The starting design is an antibody Fv, a heavy chain (HC) paired with a light chain (LC), modelled against a DUF1653 domain-containing protein from Bacteria. Everything here, structures and binding outcomes alike, is computed; nothing has been measured. Residues are numbered sequentially along each chain as shown.

Target sequence: MLKAGTYQHFKGNLYQVLHLARHSETEEYLVVYHPQANPTDIWVRPLSMFDETITREGKTFKRFTFIE
Starting design: VH: QVKLQQSGAEFVKAGASVKLSCKTSGYTFTDLAIHWVKQSPGQGLEWIGEIDPETGEINYNQKFKGKATLTVDKSSSTAYMHLNSLTSEDSAVYYCTSFPNQIWSWGQGTTVTVSS VL: DIELTQSPLSLPVSLGDQASISCTSSQSLSPKILLYLLHWYLQKPGQSPKLLIYTGSKRLSGVPDRFSGSGSGTDFTLKISRVEAADLGIYFCSQLLNGTLTFGGGTKLEIK

Modelled complex:
């Protein structure tokens, strides 16, 4: 289960995850979040794209890393 | 292995311009912002600005707006900083830096010496 | 604007001493987030800054375990348990927040 809270994108910017929502038509899970610096700028992203693992030079890391 | 390789020392007259380069390797160039930092003799580190190589978006320290212009060349994985209208106060070591995998790597620095 | 205030500006020590260097952030984010964003560097004369501690407490590969980073509130500390000659130089703290990279004013670790 994805935790609500503060995440860092691998490019360095901070985001606040508010909710995990389910699309009423497709039943796909969507992450509801905003940039830490701009709380009114609400975005959604499919959970699989938010929780994506990135591989660079044989090492793996998360696109978004939970902080707290 | 991540590397940021900067161009060589510049010895220039006041009023001239210089263009400094920062060639990166060992990570995907467009993943991370390139930051530029100034260090004057006997002084601390001053952030000049950052450029996102993917979008071209720039965030300048207000102090350096009009002095510095940041650009990138994706095809060569190289970031550039242009400094215009040089004065003795621009004499400093200039660094580029970026943070692949949360680990900050720095170029070796480029010394700019401005003579009257 | 983000400010990082370092203290002391100069820290004279004898080899083998413990050393403690402080950095205070002006930001009001939670202490855990502020610590995660905090990095420590050592700069020796004629060299670029070298990363020692990233994300507040993780040592870069090759950094001895006598270096440790921690935080309490908006105050962050770099500790060196037994100072060696190789540790002398100027220490900087740094944070990246909202695209802005901020540095502390530096702490010179030097021999008494």

The antibody sits across several target strands and the loops beside them. HC covers the stretch around target F10, K11, R56 and F61. In its first loop, HC D31 forms a salt bridge with target R56 and lies against target F10, while HC T28 hydrogen-bonds to the same arginine and the backbone of HC Y27 hydrogen-bonds to target E57. HC E54, in the second loop, makes a salt bridge with target K11. In the third loop, HC F99 rests on target K11 and G12, and HC N101 on target F61. LC works mostly through its long first loop: LC S30 hydrogen-bonds to target E68, LC K32 and I33 lie along that residue, and LC Y36 and L37 reach target I67 and L14. The starting design is the first current lead; each trial below makes one or more replacements in whichever design leads at that point.

Trial 1 is HC L32W/LC K32R. HC L32W/LC K32R vs. the current lead: predicted equivalent. The lead stays. Both positions are in first loops. HC L32 only grazes target F10, whereas W32 spreads over target F10, K11 and F61 and its side chain hydrogen-bonds to the backbone of F10. LC R32 keeps the lysine's contact with target E68, as another positively charged side chain might. LC N98 also gains contact with target A37. Why these added contacts bring no predicted gain is not clear from the model.

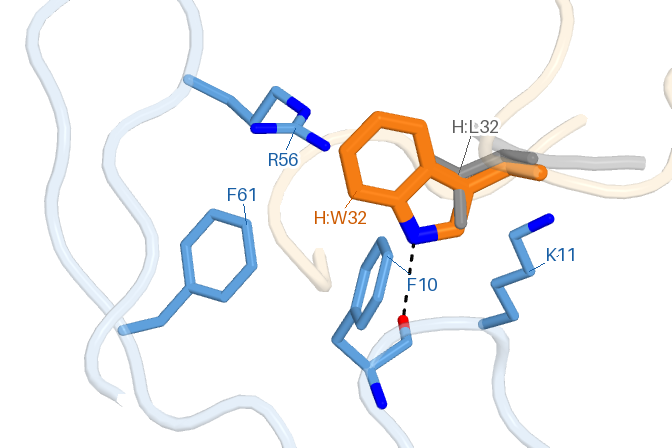
HC L32W, with the old side chain in gray, the new one in orange, and target residues F10, K11, R56 and F61 in blue. Throughout, dashed lines are the polar contacts of just the one model drawn; the text follows the consensus of the predictions, so the two can differ.

Trial 2 is HC Q102I/LC N98M. HC Q102I/LC N98M vs. the current lead (predicted binding): advantage to the current lead, which is kept. Both residues belong to third loops and touch the target lightly, HC Q102 at target Q8 and LC N98 at target A37. Neither new side chain settles into a reliable position. A likely factor is that isoleucine cannot offer the polar target Q8 the hydrogen bonding that glutamine can, but the two replacements are not separated.

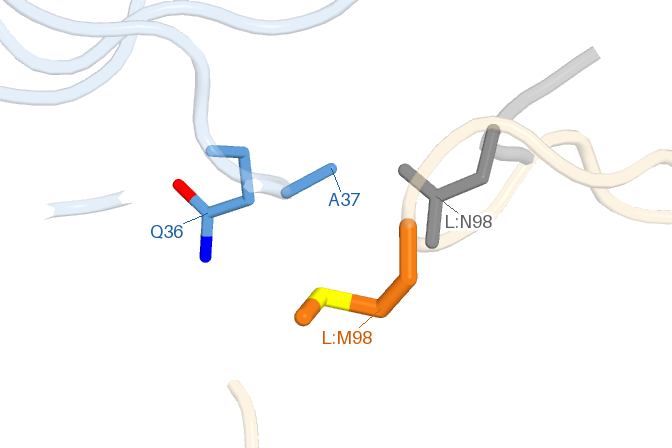
LC N98M beside target residues Q36 and A37.

Trial 3 is HC F99L/HC N101S. The HC F99L/HC N101S change is predicted to be neutral for binding, and the lead does not change. Both positions are in the third heavy loop. F99 rests on target K11 and G12, but L99 has no lasting contact; N101 lies against target F61, and the smaller S101 just brushes it. The model therefore loses contact without a predicted penalty, which the contacts alone do not explain.

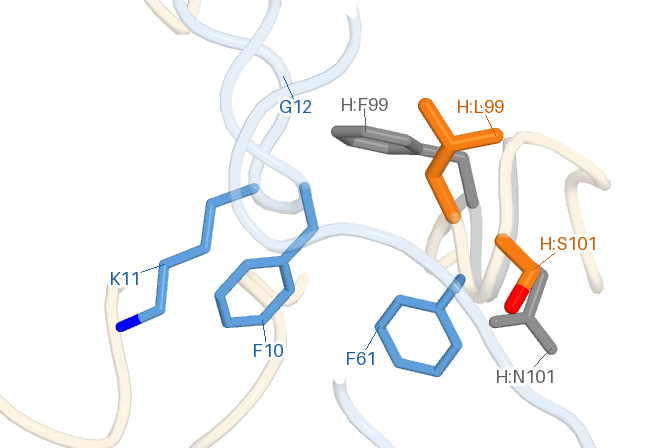
HC F99L and HC N101S, with target residues F10, K11, G12 and F61.

Trial 4 is LC S30Y. Bearing the LC S30Y substitution, the binder is predicted to bind the target less strongly, so the lead stays. LC S30, in the first light loop, hydrogen-bonds to target E68. The model gives Y30 no dependable placement, so the fate of that bond is uncertain. The probable problem is size: tyrosine is far bulkier than serine, and this spot may have no room for it. As a single replacement, this result belongs to position 30 alone.

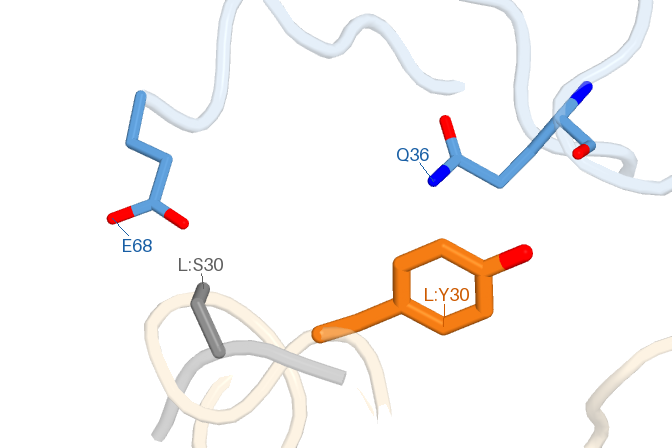
LC S30Y laid onto the earlier design's pose, near target residues Q36 and E68.

Trial 5 is HC D31L/LC S30P. HC D31L/LC S30P vs. the current lead: predicted weaker. The lead is retained. HC D31 forms the salt bridge with target R56 and also touches target F10; LC S30 hydrogen-bonds to target E68. Leucine has no charge to offer the arginine, and proline's side chain cannot hydrogen-bond, so both polar links are plausibly lost. Neither new residue is placed with confidence, and the pair cannot be split into separate contributions.

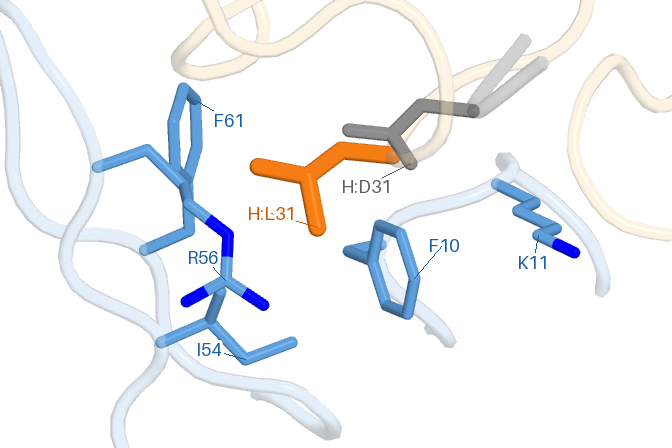
HC D31L, with target residues F10, K11, I54, R56 and F61.

Trial 6 is HC A33V. HC A33V vs. the current lead (predicted binding): a large advantage to the variant, which becomes the current lead. In the first heavy loop, A33 has no lasting contact with the target. V33 lies against target K11, and the backbone of nearby HC T30 gains a hydrogen bond to the same lysine. Valine's extra bulk probably lets it reach the hydrocarbon part of the lysine side chain. Only one residue changes, so the predicted gain can be assigned to it.

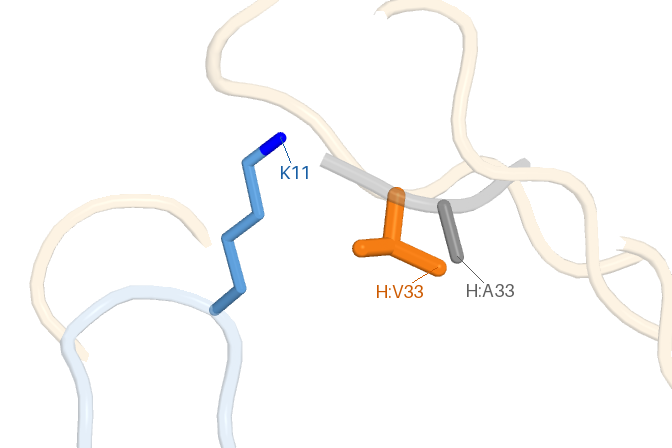
HC A33V beside target residue K11.

Trial 7 is HC N101M/LC S30Y, made in the lead that carries HC V33. The HC N101M/LC S30Y change is predicted to hurt binding badly, and the lead holds. HC N101 rests on target F61 and LC S30 hydrogen-bonds to target E68; neither M101 nor Y30 has a trustworthy position. LC S30Y is also predicted to weaken binding on its own, so bulk at that position is a reasonable suspect. How much HC N101M adds is unknown.

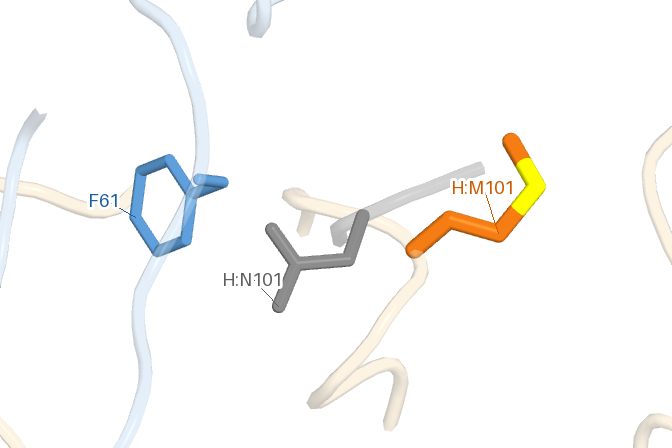
HC N101M beside target residue F61.

Trial 8 is HC Y27F/LC I33F. Bearing the HC Y27F/LC I33F substitution, the binder is predicted to bind the target much less strongly, and the lead is unchanged. HC Y27, at the start of the first loop, lightly touches target E57 and F61. LC I33 sits against target T6 and E68. HC Y27F removes only a hydroxyl, while LC I33F puts a larger aromatic ring where isoleucine fits, so crowding on the light-chain side is one possible cause. With neither phenylalanine reliably placed, that remains a guess.

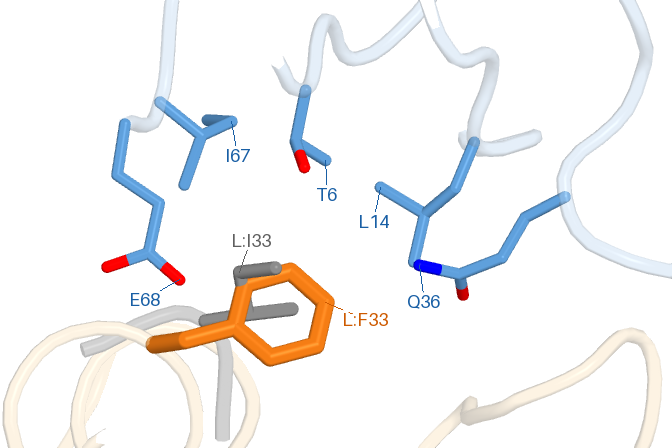
LC I33F, with target residues T6, L14, Q36, I67 and E68.

Trial 9 is HC F99L/HC P100L. HC F99L/HC P100L vs. the current lead: predicted stronger, and the variant is the new current lead. L99 keeps the contact with target K11 but gives up G12. P100 has no lasting contact, whereas L100 lies against target F10, K59 and F61. HC N101 gains a backbone-to-backbone hydrogen bond with target F10, and LC L96 now meets target G12 while LC L97 leaves L14. The likeliest benefit is the new hydrophobic contact between L100 and the two phenylalanines, though the pair was not tested apart.

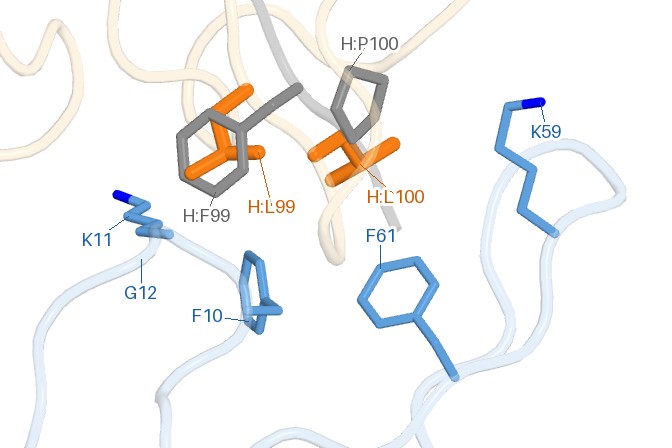
HC F99L and HC P100L, with target residues F10, K11, G12, K59 and F61.

Trial 10 is HC L99E/LC S30R. HC L99E/LC S30R vs. the current lead (predicted binding): a large advantage to the current lead, which stays. LC R30 gains a salt bridge with target E68 in place of the serine's hydrogen bond. HC E99, however, only skims target Q8, F10, K11 and G12, without a salt bridge to the lysine. Elsewhere, HC T28 loses its hydrogen bond to target E57, HC D52 its contact with K11, and HC L100 its contact with K59. A charged group may suit the place of L99 poorly, but the two replacements remain entangled.

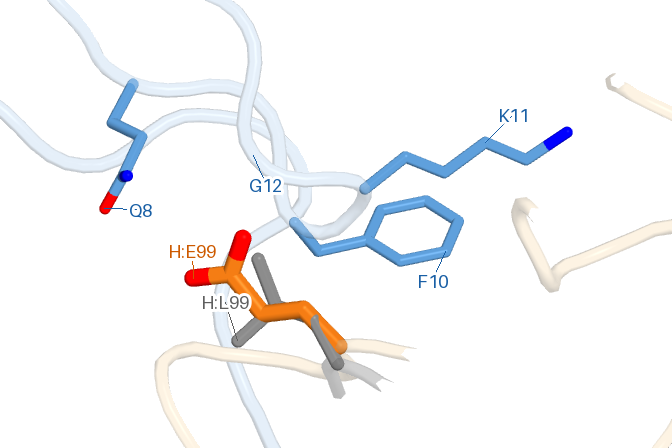
HC L99E, with target residues Q8, F10, K11 and G12.

Trial 11 is HC L99R/LC I33T. The HC L99R/LC I33T change is predicted to hurt binding, so the lead is kept. Polar contacts actually increase: the R99 side chain hydrogen-bonds to target Q8 and to the backbone of F10, and LC T33 hydrogen-bonds to target E68 through both side chain and backbone. Against that, HC L100 loses target F10, HC N101 loses its backbone link to F10, and LC I33's hydrophobic contact with target T6 goes. The new hydrogen bonds perhaps do not repay the lost hydrophobic contact.

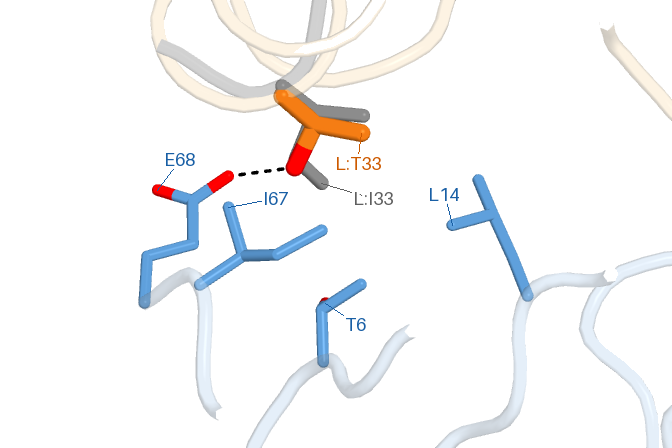
LC I33T, with target residues T6, L14, I67 and E68.

Trial 12 is LC L29V. Bearing the LC L29V substitution, the binder is predicted to bind the target with unchanged strength, and the lead stays as it is. LC L29, in the first light loop, only glances against target L14 and Q36, and V29 has no lasting contact. Little is there to lose, which fits the predicted tie.

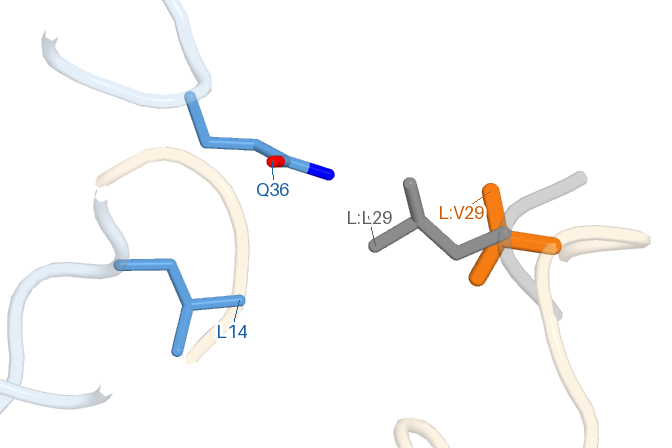
LC L29V near target residues L14 and Q36.

Trial 13 is HC Q102N/LC L60F. HC Q102N/LC L60F vs. the current lead: predicted stronger, and the variant takes over as the current lead. HC Q102 lightly touches target Q8 and T65; N102 hydrogen-bonds to Q8. HC T28 also regains contact with target R56. LC residue 60, in the second light loop, has no lasting target contact before or after. The contacts thus point towards HC Q102N, a polar side chain meeting a polar partner, but LC L60F was not tested separately and may contribute indirectly.

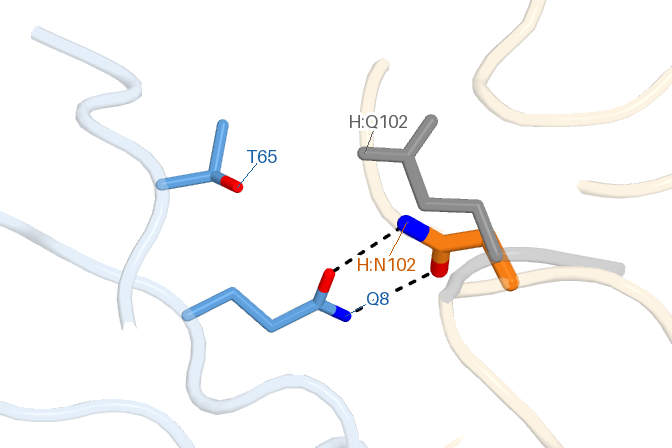
HC Q102N, with target residues Q8 and T65.

Trial 14 is LC L38I/LC S57T. LC L38I/LC S57T vs. the current lead (predicted binding): a tie, and the lead remains. Residue 38 lies in the first light loop and residue 57 in the second, and neither has a lasting target contact in either version. Both replacements are also conservative, one hydrophobic for another and one hydroxyl for another, so a predicted tie is unsurprising.

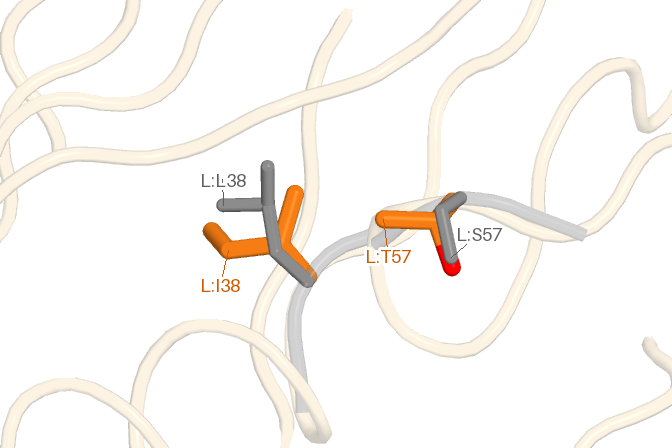
LC L38I and LC S57T, with no target residue close enough to be drawn.

Trial 15 is HC T30P/HC L99R. The HC T30P/HC L99R change is predicted to hurt binding severely, and the lead holds. P30 keeps the backbone hydrogen bond to target K11. The R99 side chain hydrogen-bonds to the backbone of target F10 and K11 and lies on G12, where L99 makes only slight contact. Yet HC T28 loses target R56, HC L100 loses F10, and HC N101 loses its backbone bond to F10. The last two losses also accompany R99 in trial 11, so a charged side chain here may disturb its neighbours; the part played by T30P is unresolved.

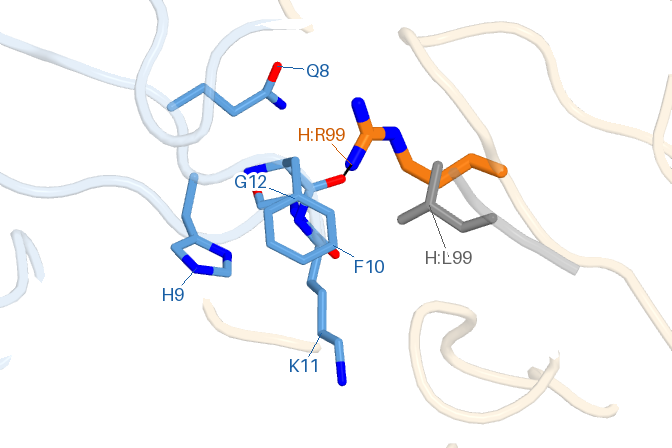
HC L99R, with target residues Q8, H9, F10, K11 and G12.

Trial 16 is LC L97V. Bearing the LC L97V substitution, the binder is predicted to bind the target with unchanged strength, and the lead is kept. LC L97, in the third light loop, has only passing contact with target L14 and Q36, and the shorter V97 has none that lasts. So slight a contact probably contributes little.

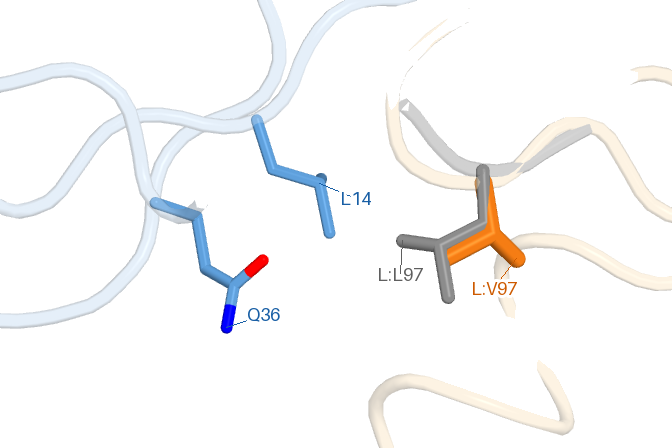
LC L97V near target residues L14 and Q36.

Trial 17 is LC T100V. LC T100V vs. the current lead: predicted equivalent, so the lead does not change. LC residue 100, in the third light loop, has no lasting contact with the target as threonine or as valine. Exchanging a hydroxyl for a methyl group away from the interface would be expected to matter little.

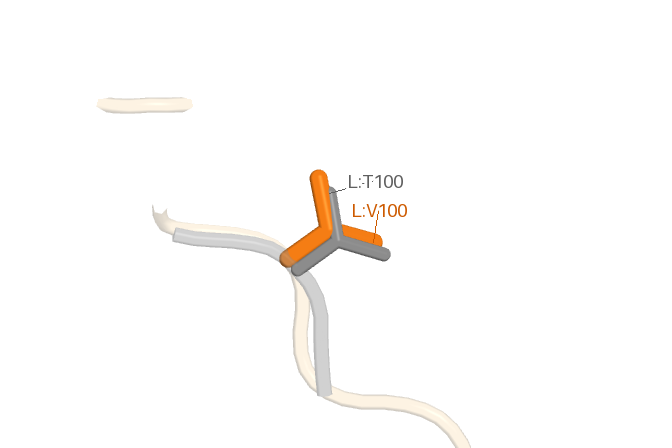
LC T100V, with no target residue close enough to be drawn.

The overall best is therefore the lead from trial 13, which carries HC A33V/F99L/P100L/Q102N and LC L60F. It is predicted to bind far more strongly than the starting design, and its modelled interface is confident.

Final design: VH: QVKLQQSGAEFVKAGASVKLSCKTSGYTFTDLVIHWVKQSPGQGLEWIGEIDPETGEINYNQKFKGKATLTVDKSSSTAYMHLNSLTSEDSAVYYCTSLLNNIWSWGQGTTVTVSS VL: DIELTQSPLSLPVSLGDQASISCTSSQSLSPKILLYLLHWYLQKPGQSPKLLIYTGSKRFSGVPDRFSGSGSGTDFTLKISRVEAADLGIYFCSQLLNGTLTFGGGTKLEIK

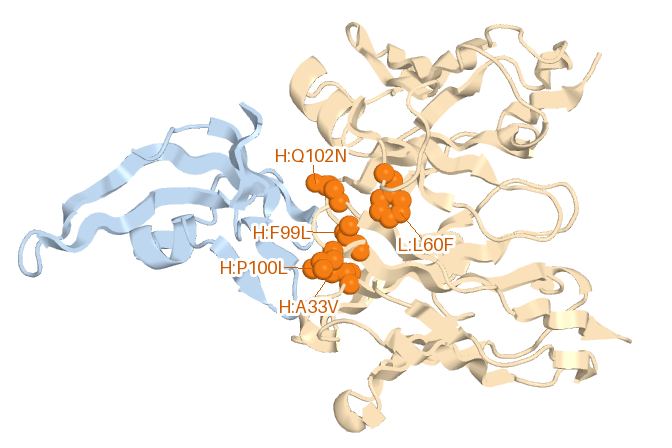
The whole final complex, with the target in pale blue, the binder in pale orange, and the side chains that differ from the start shown as orange spheres.

What does this target want from a binder? The predictions favor a heavy chain that meets target K11 with both charge and hydrophobic bulk. In the final model, HC D52 and E54 form salt bridges with that lysine and HC V33 lies against it; A33V is the clearest lesson here, since it was tested alone. At HC 31, an acidic residue suits target R56, although the loss of D31 was tested only alongside a light-chain change.

In the third heavy loop, a hydrophobic residue at position 100 appears to suit target F10, K59 and F61, and a small polar one at 102 suits target Q8. Both ideas come from paired replacements. Position 99 tolerates phenylalanine or leucine, while every trial with a charged residue there is predicted to be weaker, always with a second change present.

On the light chain, the predictions favor keeping serine at position 30, facing target E68. Tyrosine is predicted to hurt there by itself, and proline and arginine appear only in weaker pairs. Isoleucine at LC 33 looks worth keeping against target T6 and E68, with the same caution about pairing. LC 29 and 97 accept valine without predicted cost, so they are poor places to seek gains from small hydrophobic swaps.

What to avoid, then, is bulk at LC 30, charge at HC 99, and counting contacts as though each were worth the same: several variants gain hydrogen bonds or a salt bridge and are still predicted to bind less strongly.